# Fitting a minibinder to a Bacillaceae helix-turn-helix protein

An exposed hydrophobic surface with charged residues scattered around it poses two problems at once. A binder has to cover the nonpolar side chains closely, and it has to accommodate nearby charges and backbone groups that would otherwise interact with water. That is the challenge at this site on a helix-turn-helix domain-containing protein from Bacillaceae, where loops, helices and strands meet.

Target sequence: MTKFVFANVDELREFMDKEVITTSEAIEIIGCSRQNLKQLVDHKTLNPIKSTNRDRLFLRKDIEGYKKKR

Starting minibinder, 93 residues: SSLMDAVFDELRKAKTVDEAVEAYKEVAEKVGSSLSKRQIALLAVYSVYLMGKIPGEDADEEIDILIHIMAAKNGGDFTAEELKSDLERLKAQ

Predicted complex (target, then binder):
């Protein structure tokens, strides 16, 4: 069971940086193109936790899990 | 409930980010076993809201991301929309 304990704002930001990755980080981890990642999202093979006008955000564990199983 | 009201009132007393963090830790340790997953998540996101509010920072984006993380990690016990609604009610108090 994950506990959310932060000693300061910097720890909160570190937690978010570890748990959440951007499109650019995802393509680097997987070793694919931006177009390939877009196709994985469009086909629901990968599901971002949040999509903004500027970017898509993913759980790191989802991206790492995809990399391992492919 | 009166327990959750008392918890959030205590958190609101914090004057610094460090005080808010310590209040959150103390509450989580002392009563966390009595709280649902949704209540634990709400405690965490409200604490983050207070940590941003004290120095006057706009943490709305960080809070929204945290809400989505918690909903995704809790396997359908609550949705991001439900947690966000809970937070908005607390902010209005």
């Amino acid at each position: 069971m994950t506990k959310f304990v932060f000693a300061n704002v910097d720890e909160l930001r570190e937690f978010m940086d570890k748990e959440v990755i951007t499109t650019s980080e995802a393509i680097e981890i997987i070793g694919c193109s931006r177009q390939n990642l877009k196709q994985l999202v469009d086909h629901k093979t990968l599901n971002p936790i949040k999509s903004t006008n500027r970017d898509r955000l993913f759980l790191r564990k989802d991206i790492e899990g995809y990399k391992k199983k492919r | 409930s009166s327990l959750m009201d008392a918890v959030f009132d205590e958190l609101r007393k914090a004057k610094t980010v460090d005080e808010a963090v310590e209040a959150y830790k103390e509450v989580a340790e002392k009563v966390g076993s009595s709280l649902s997953k949704r209540q634990i998540a709400l405690l965490a996101v409200y604490s983050v809201y207070l940590m941003g509010k004290i120095p006057g920072e706009d943490a709305d984006e960080e809070i929204d991301i945290l809400i989505h993380i918690m909903a995704a990690k809790n396997g359908g016990d609550f949705t991001a929309e439900e947690l966000k609604s809970d937070l908005e009610r607390l902010k209005a108090q």

All structures and binding effects here are computed, and only experiments could confirm them.

At the start, the binder's helix 2 lies against the target's N-terminal loop, while its helix 4 covers target Met16, Val20, Ile49 and Leu57. Each mutant carries several swaps in the binder and is compared with the reference, the best design up to that point.

## Val21 to Leu, Lys25 to Phe, His68 to Phe

This mutant ranks far lower than the starting design. In the reference, Val21 and Lys25 on helix 2 touch target Ala7 and Val5, and His68 on helix 4 meets target Ile49. Larger or greasier side chains seem plausible beside these nonpolar partners, but no reliable complex emerges to show what they do.

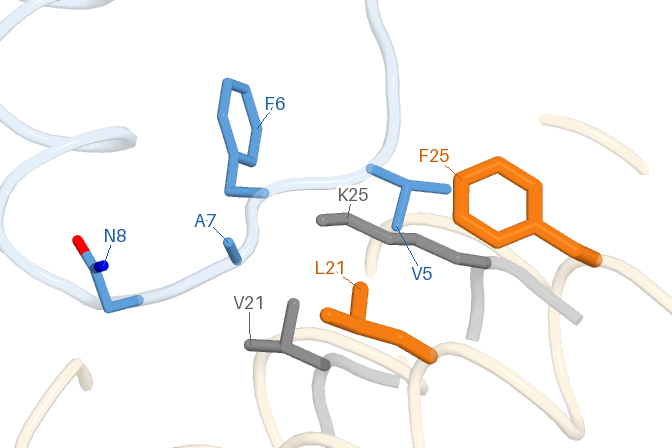
Val21 to Leu and Lys25 to Phe near target Val5 and Ala7, with old side chains gray, new ones orange and target residues blue. Here and below, any dashes link polar atoms that lie close in one sampled model; the discussion ignores those that don't recur across predictions.

## Lys37 to Tyr, Glu57 to Tyr, His68 to Tyr

Predicted binding is weaker. The tyrosines replace a lysine grazing target Met1, a loop glutamate grazing target Val9 and Arg13, and the histidine against target Ile49. The placement of the binder is too uncertain to single out a cause.

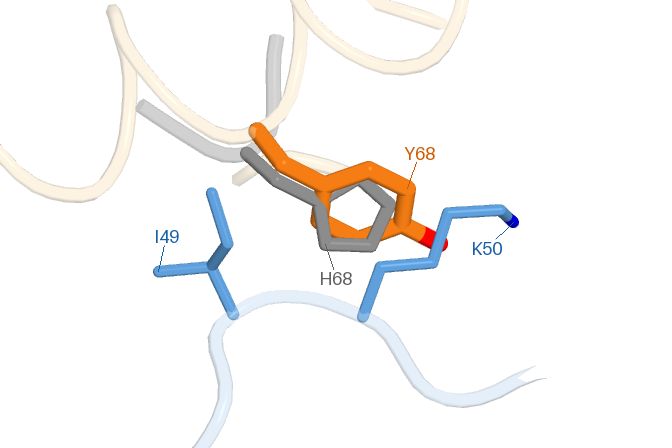
His68 to Tyr beside target Ile49 and Lys50.

## Tyr24 to Ser, Glu62 to Ser, Lys73 to Pro

These swaps are predicted to be deleterious. They remove side chains that engage target Phe4 and Val5 (Tyr24), Met16 (Glu62) and Glu19 (Lys73, through a salt bridge). Serine offers little packing surface and proline tends to disrupt helices, though without a dependable pose these remain guesses.

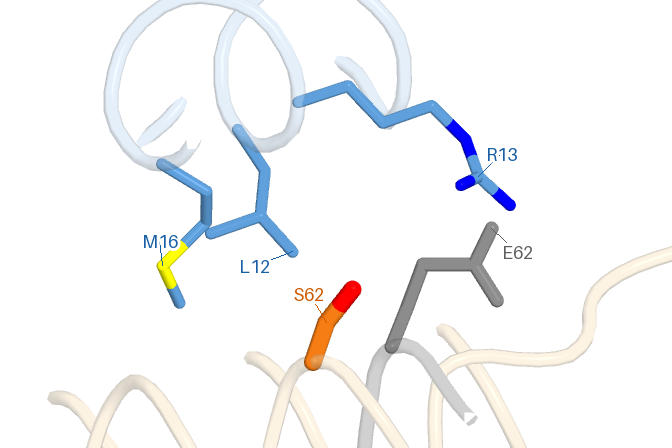
Glu62 to Ser near target Leu12, Arg13 and Met16.

## Tyr24 to Gln, Glu62 to Leu, Met70 to Leu

The modelled interface improves, and this mutant becomes the reference. Tyr24 hydrogen-bonded to the backbone of target Phe4; Gln24 bonds to that of Val5 and still packs against its side chain. Leu62 keeps the contact with target Met16, plausibly a better match for a nonpolar residue than for glutamate.

Leu70 gives up methionine's packing on target Phe4 and only brushes Phe15. Meanwhile, binder Val48 and Met51 pick up target Phe6, and Met51 also reaches Asn8. The gain belongs to the three swaps together.

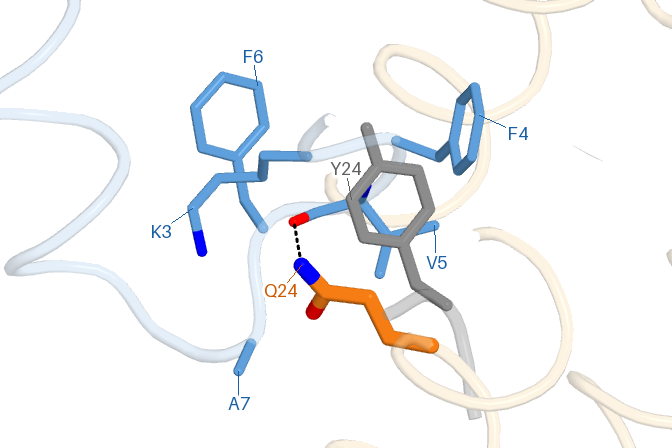
Tyr24 to Gln along target Lys3 to Ala7, with the old binder laid onto the new pose.

## Glu29 to Leu, Met51 to Phe, Ile69 to Phe

The mutant ranks lower. Position 29 makes no steady contact either way. On helix 3, Met51 touched target Phe6, Asn8 and Val9, and Phe51 holds none of them. Phe69 trades target Ile49 for Leu59, the binder shifts, and its Leu62 and Ile65 lose target Met16. Rigid rings may fit poorly where the aliphatic chains sat.

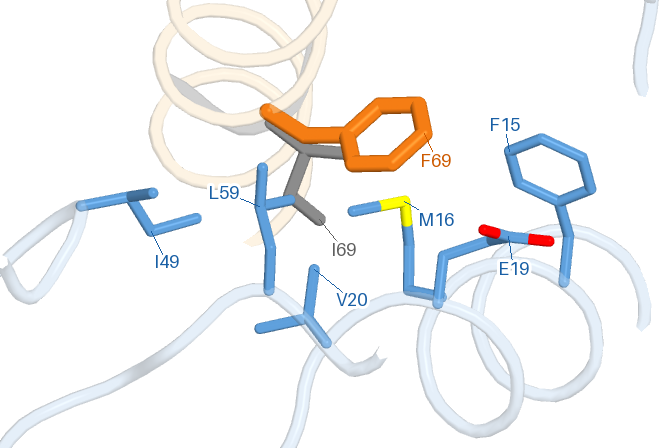
Ile69 to Phe among target Phe15, Met16, Glu19, Val20, Ile49 and Leu59.

## Val27 to Ile, Glu29 to Asp, His68 to Gln

Here the modelled interface deteriorates. Positions 27 and 29 have no stable target contact before or after. His68 lay against target Ile49 and Lys50, but Gln68 keeps only Ile49, and neighbors on helix 4 lose target Ile49, Leu57 and Leu59. The histidine may help seat this helix on the target's strands.

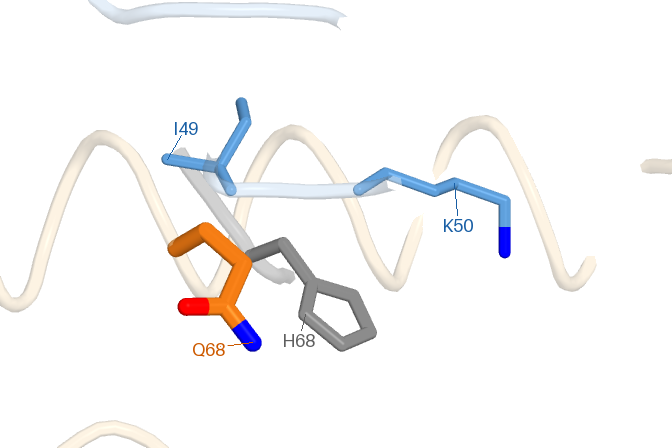
His68 to Gln beside target Ile49 and Lys50.

## Val21 to His, Ile40 to Leu, Ala72 to Tyr

Predicted binding is much stronger, and all three swaps enter the reference. Ala72 already touched target Ile49 and Leu59. Tyr72 keeps both, extends to Asn47 and hydrogen-bonds to Asp62. Tyrosine suits such a boundary, with a ring for the nonpolar patch and a hydroxyl for its polar rim.

His21 rests on target Ala7, which valine only grazed, while Leu40 leaves target Phe4 and barely reaches Met1. The pose also shifts, gaining some contacts and losing others, so the tyrosine cannot take sole credit.

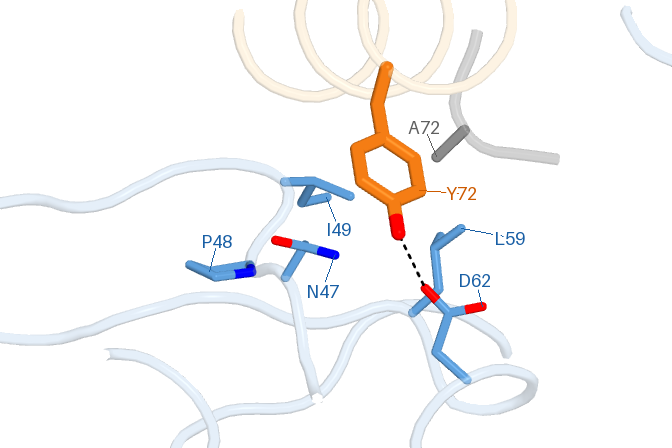
Ala72 to Tyr among target Asn47, Pro48, Ile49, Leu59 and Asp62.

## Leu40 to Phe, Ile69 to Ser, Tyr72 to Ile

This combination is predicted to be strongly deleterious. Phe40 gains packing on target Met1. However, Ile69 sat among target Phe4, Met16, Ile49 and Leu59, and serine scarcely reaches the last three. Ile72 retains only target Ile49 and cannot hydrogen-bond to Asp62. Stripping two well-connected positions on helix 4 probably explains the drop.

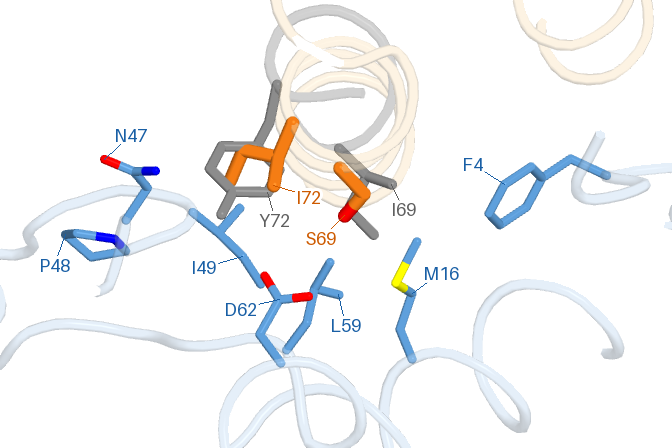
Tyr72 to Ile and Ile69 to Ser facing target Phe4, Met16, Asn47, Ile49, Leu59 and Asp62.

## Glu26 to Arg, Met51 to Gln

The pair ranks far lower and yields no trustworthy pose. Glu26 had no steady target contact, whereas Met51 lay across target Phe6, Ala7 and Asn8. A polar amide may be a poor substitute for methionine there, although the charge reversal at 26 could also matter.

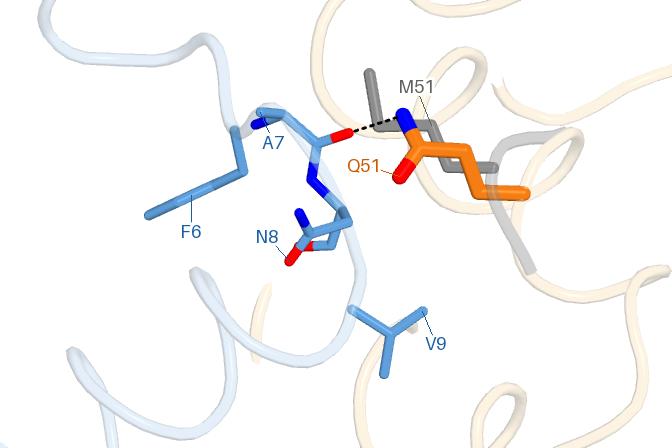
Met51 to Gln near target Phe6, Ala7, Asn8 and Val9.

## Leu62 to Tyr, Lys73 to Tyr

Predicted binding weakens. Tyr62 keeps leucine's contacts with target Leu12, Arg13 and Met16 and adds a hydrogen bond to Arg13. Tyr73 touches target Phe4, as lysine did, and also Lys61. These added contacts do not explain the decline.

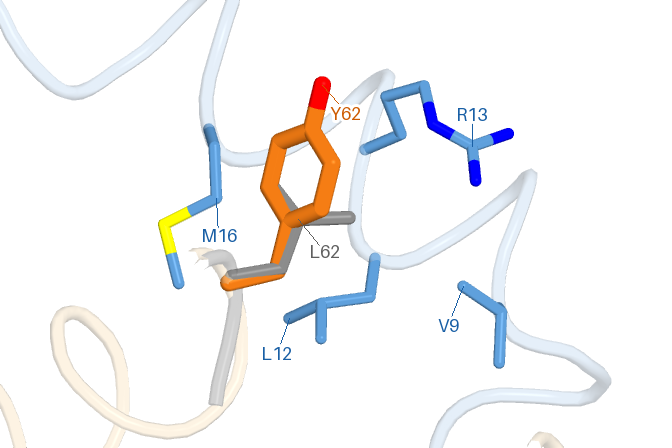
Leu62 to Tyr beside target Val9, Leu12, Arg13 and Met16.

## Glu57 to Ile, Leu62 to Glu, Ile65 to Phe

The modelled interface deteriorates sharply. Ile57 loses the salt bridge to target Arg13 and most of the contact with Val9. Glu62 forms its own bridge to Arg13, but puts a charge beside target Leu12 and Met16, which may be costly. Phe65 adds target Lys50 to its Met16 and Leu57 contacts, while neighboring binder Leu66 loses Met16, possibly through crowding.

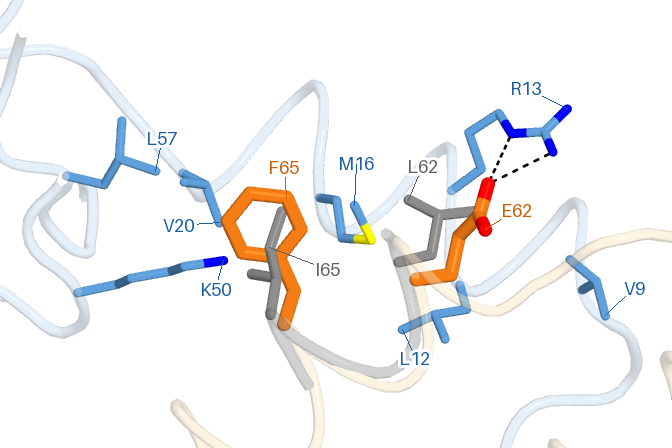
Leu62 to Glu and Ile65 to Phe near target Leu12, Arg13, Met16, Lys50 and Leu57.

## Gln24 to Ser, Glu57 to Ile, Asp64 to Glu

This mutant ranks below the reference. Gln24, which now hydrogen-bonds to the backbone of target Phe4, gives way to a serine that seems too short to do so and only grazes Val5. Ile57 again forfeits the bridge to target Arg13. Glu64 preserves aspartate's salt bridge with target Lys50, making the other two swaps likelier causes.

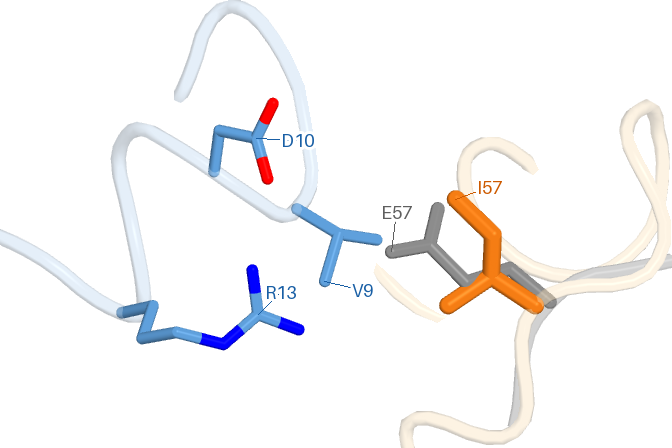
Glu57 to Ile near target Val9, Asp10 and Arg13.

## Ala41 to Gly, Val48 to Ile, Glu57 to Asp

The net effect is predicted to be neutral, and the reference stays. Ile48 adds target Phe6 to valine's contact with Leu12, and Gly41 comes just within reach of target Met1. The shorter Asp57 loses target Val9 and Arg13, but also escapes the like charge of Asp10. Gains and losses may cancel, so that salt bridge does not look indispensable.

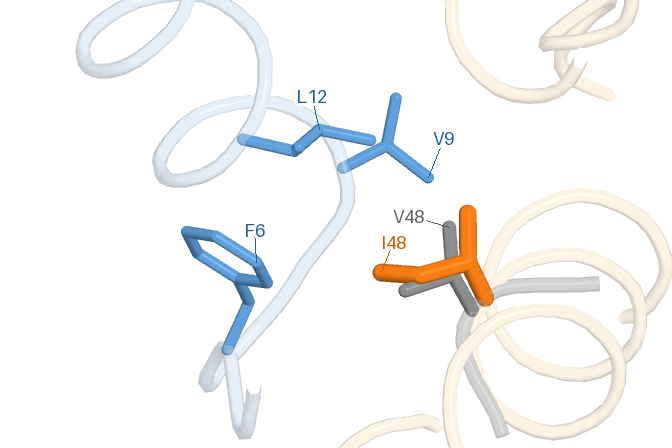
Val48 to Ile near target Phe6, Val9 and Leu12.

## Ala28 to Leu, Lys73 to Ile

These swaps are predicted to be beneficial and are carried forward. Leu28 lightly touches target Val5, which alanine did not reach. Ile73 packs against target Phe4 as lysine did, but without bringing a charge to the ring. The contacts change little, so a better hydrophobic match is only an inference.

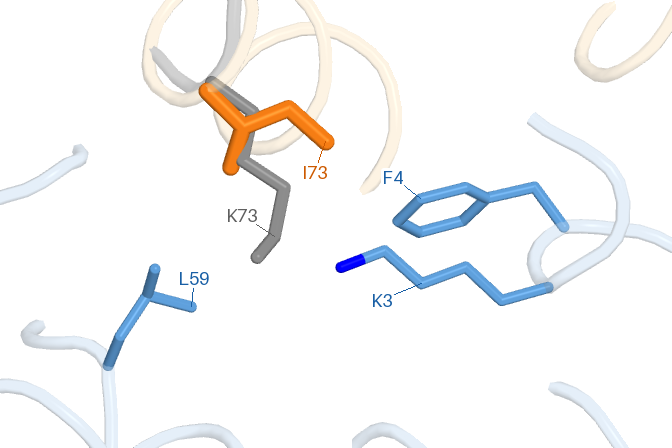
Lys73 to Ile near target Lys3, Phe4 and Leu59.

## Leu40 to Ile, Glu57 to Gln, Asn74 to Thr

The mutant ranks lower. Ile40 keeps leucine's contact with target Met1, and Thr74 meets that residue more closely than asparagine did. Uncharged Gln57 loses the bridge to target Arg13 and barely reaches Val9. Binder Met51 and Leu66 also lose target Phe6, which may matter as much.

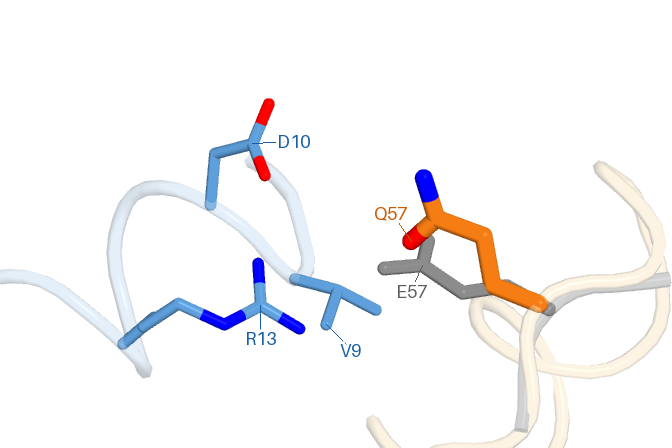
Glu57 to Gln near target Val9, Asp10 and Arg13.

## Gln24 to Val, Gly52 to Leu

Binding is predicted to be weaker. Leu52 packs on target Val9, which glycine only skimmed, and nearby contacts rearrange. Val24 still touches target Val5, but its side chain cannot hydrogen-bond to the Phe4 backbone. The added packing apparently fails to make up for this.

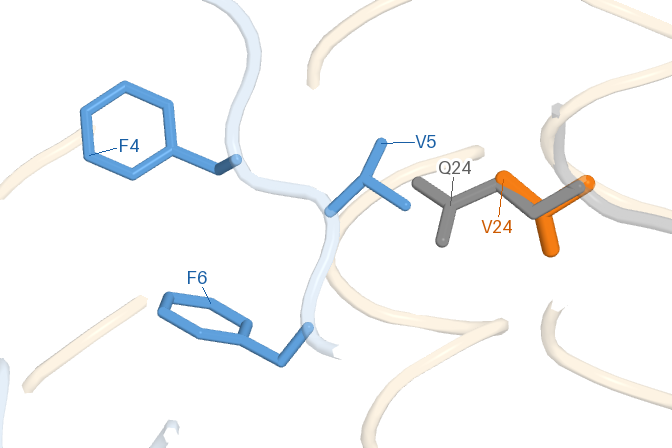
Gln24 to Val beside target Phe4, Val5 and Phe6.

## Gln24 to Phe, Leu28 to Ala, Leu62 to Met

This set ranks far lower. Phe24 keeps target Val5 but loses the backbone hydrogen bond, and Ala28 gives up its light touch on Val5. Met62 holds target Leu12 and Arg13 but loses Met16, suggesting that shape matters here as well as hydrophobicity.

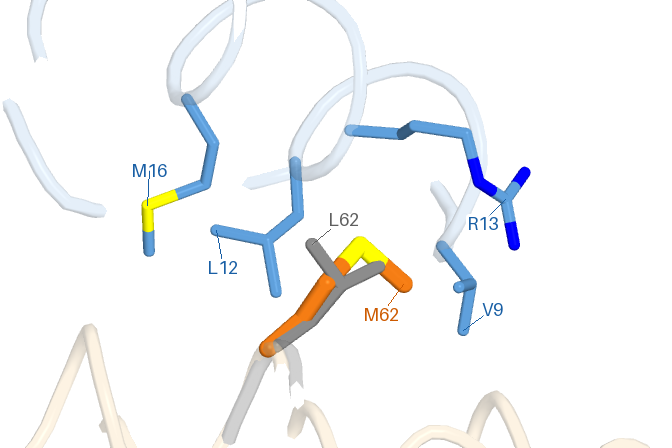
Leu62 to Met near target Val9, Leu12, Arg13 and Met16.

## Leu28 to Phe, Leu40 to Phe

Predicted binding is essentially unchanged, so the reference stands. Phe28 packs more fully on target Val5, and Phe40 meets target Met1 as leucine did. Both positions appear to tolerate a ring without clear benefit.

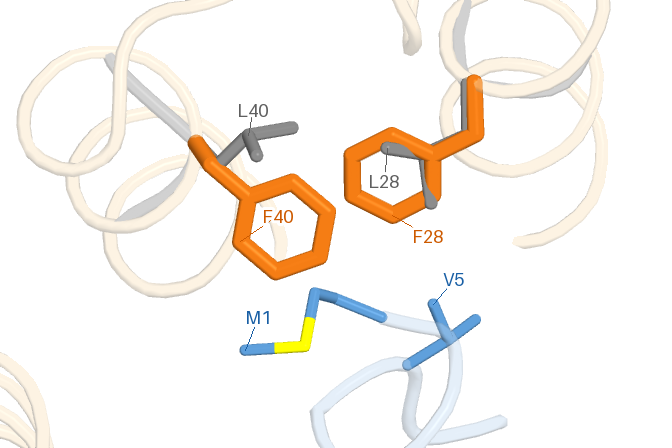
Leu40 to Phe and Leu28 to Phe beside target Met1 and Val5.

## What this target wants from a binder

The best design is the reference established by Ala28 to Leu and Lys73 to Ile. It also carries His21, Gln24, Leu40, Leu62, Leu70 and Tyr72, ranks far above the start, and has a confidently predicted interface.

Final sequence: SSLMDAVFDELRKAKTVDEAHEAQKEVLEKVGSSLSKRQLALLAVYSVYLMGKIPGEDADELIDILIHILAYINGGDFTAEELKSDLERLKAQ

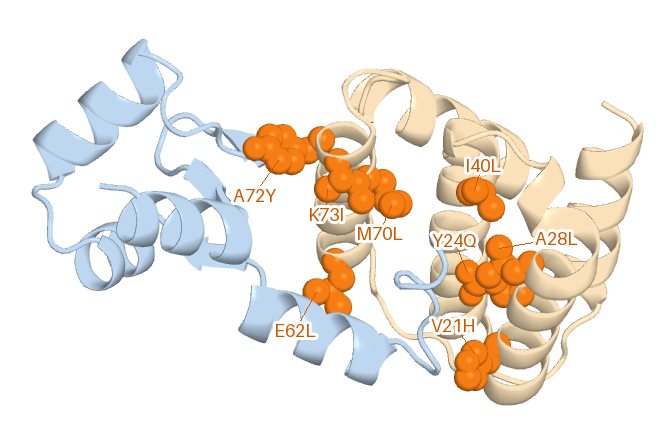
The final complex, with the target pale blue, the binder pale orange and side chains that differ from the start as orange spheres.

Because swaps came in groups, preferences at single positions are inferences. The predictions favor an aliphatic face on the binder's helix 4, where Leu62, Ile65, Leu66, Ile69, Leu70 and Ile73 together cover target Phe4, Phe6, Leu12, Met16, Ile49, Leu57 and Leu59. On helix 3, they favor flexible, nonpolar Met51 across target Phe6, Ala7 and Asn8.

Around that core, they favor well-placed polar groups. Binder Gln24 reaches the backbone of target Phe4, and Tyr72 hydrogen-bonds to target Asp62 and the Asn47 backbone. His21 and His68 rest on target Ala7 and Lys50. Acidic residues at binder positions 64 and 57 pair with target Lys50 and Arg13, though the latter bridge can be lost in an otherwise compensated design.

The predictions argue against rings at binder positions 51, 62, 65 and 69, serine or glutamate at 62, serine at 69, and side chains at 24 or 72 that cannot make their hydrogen bonds. They favor close fit and matched polarity over extra bulk.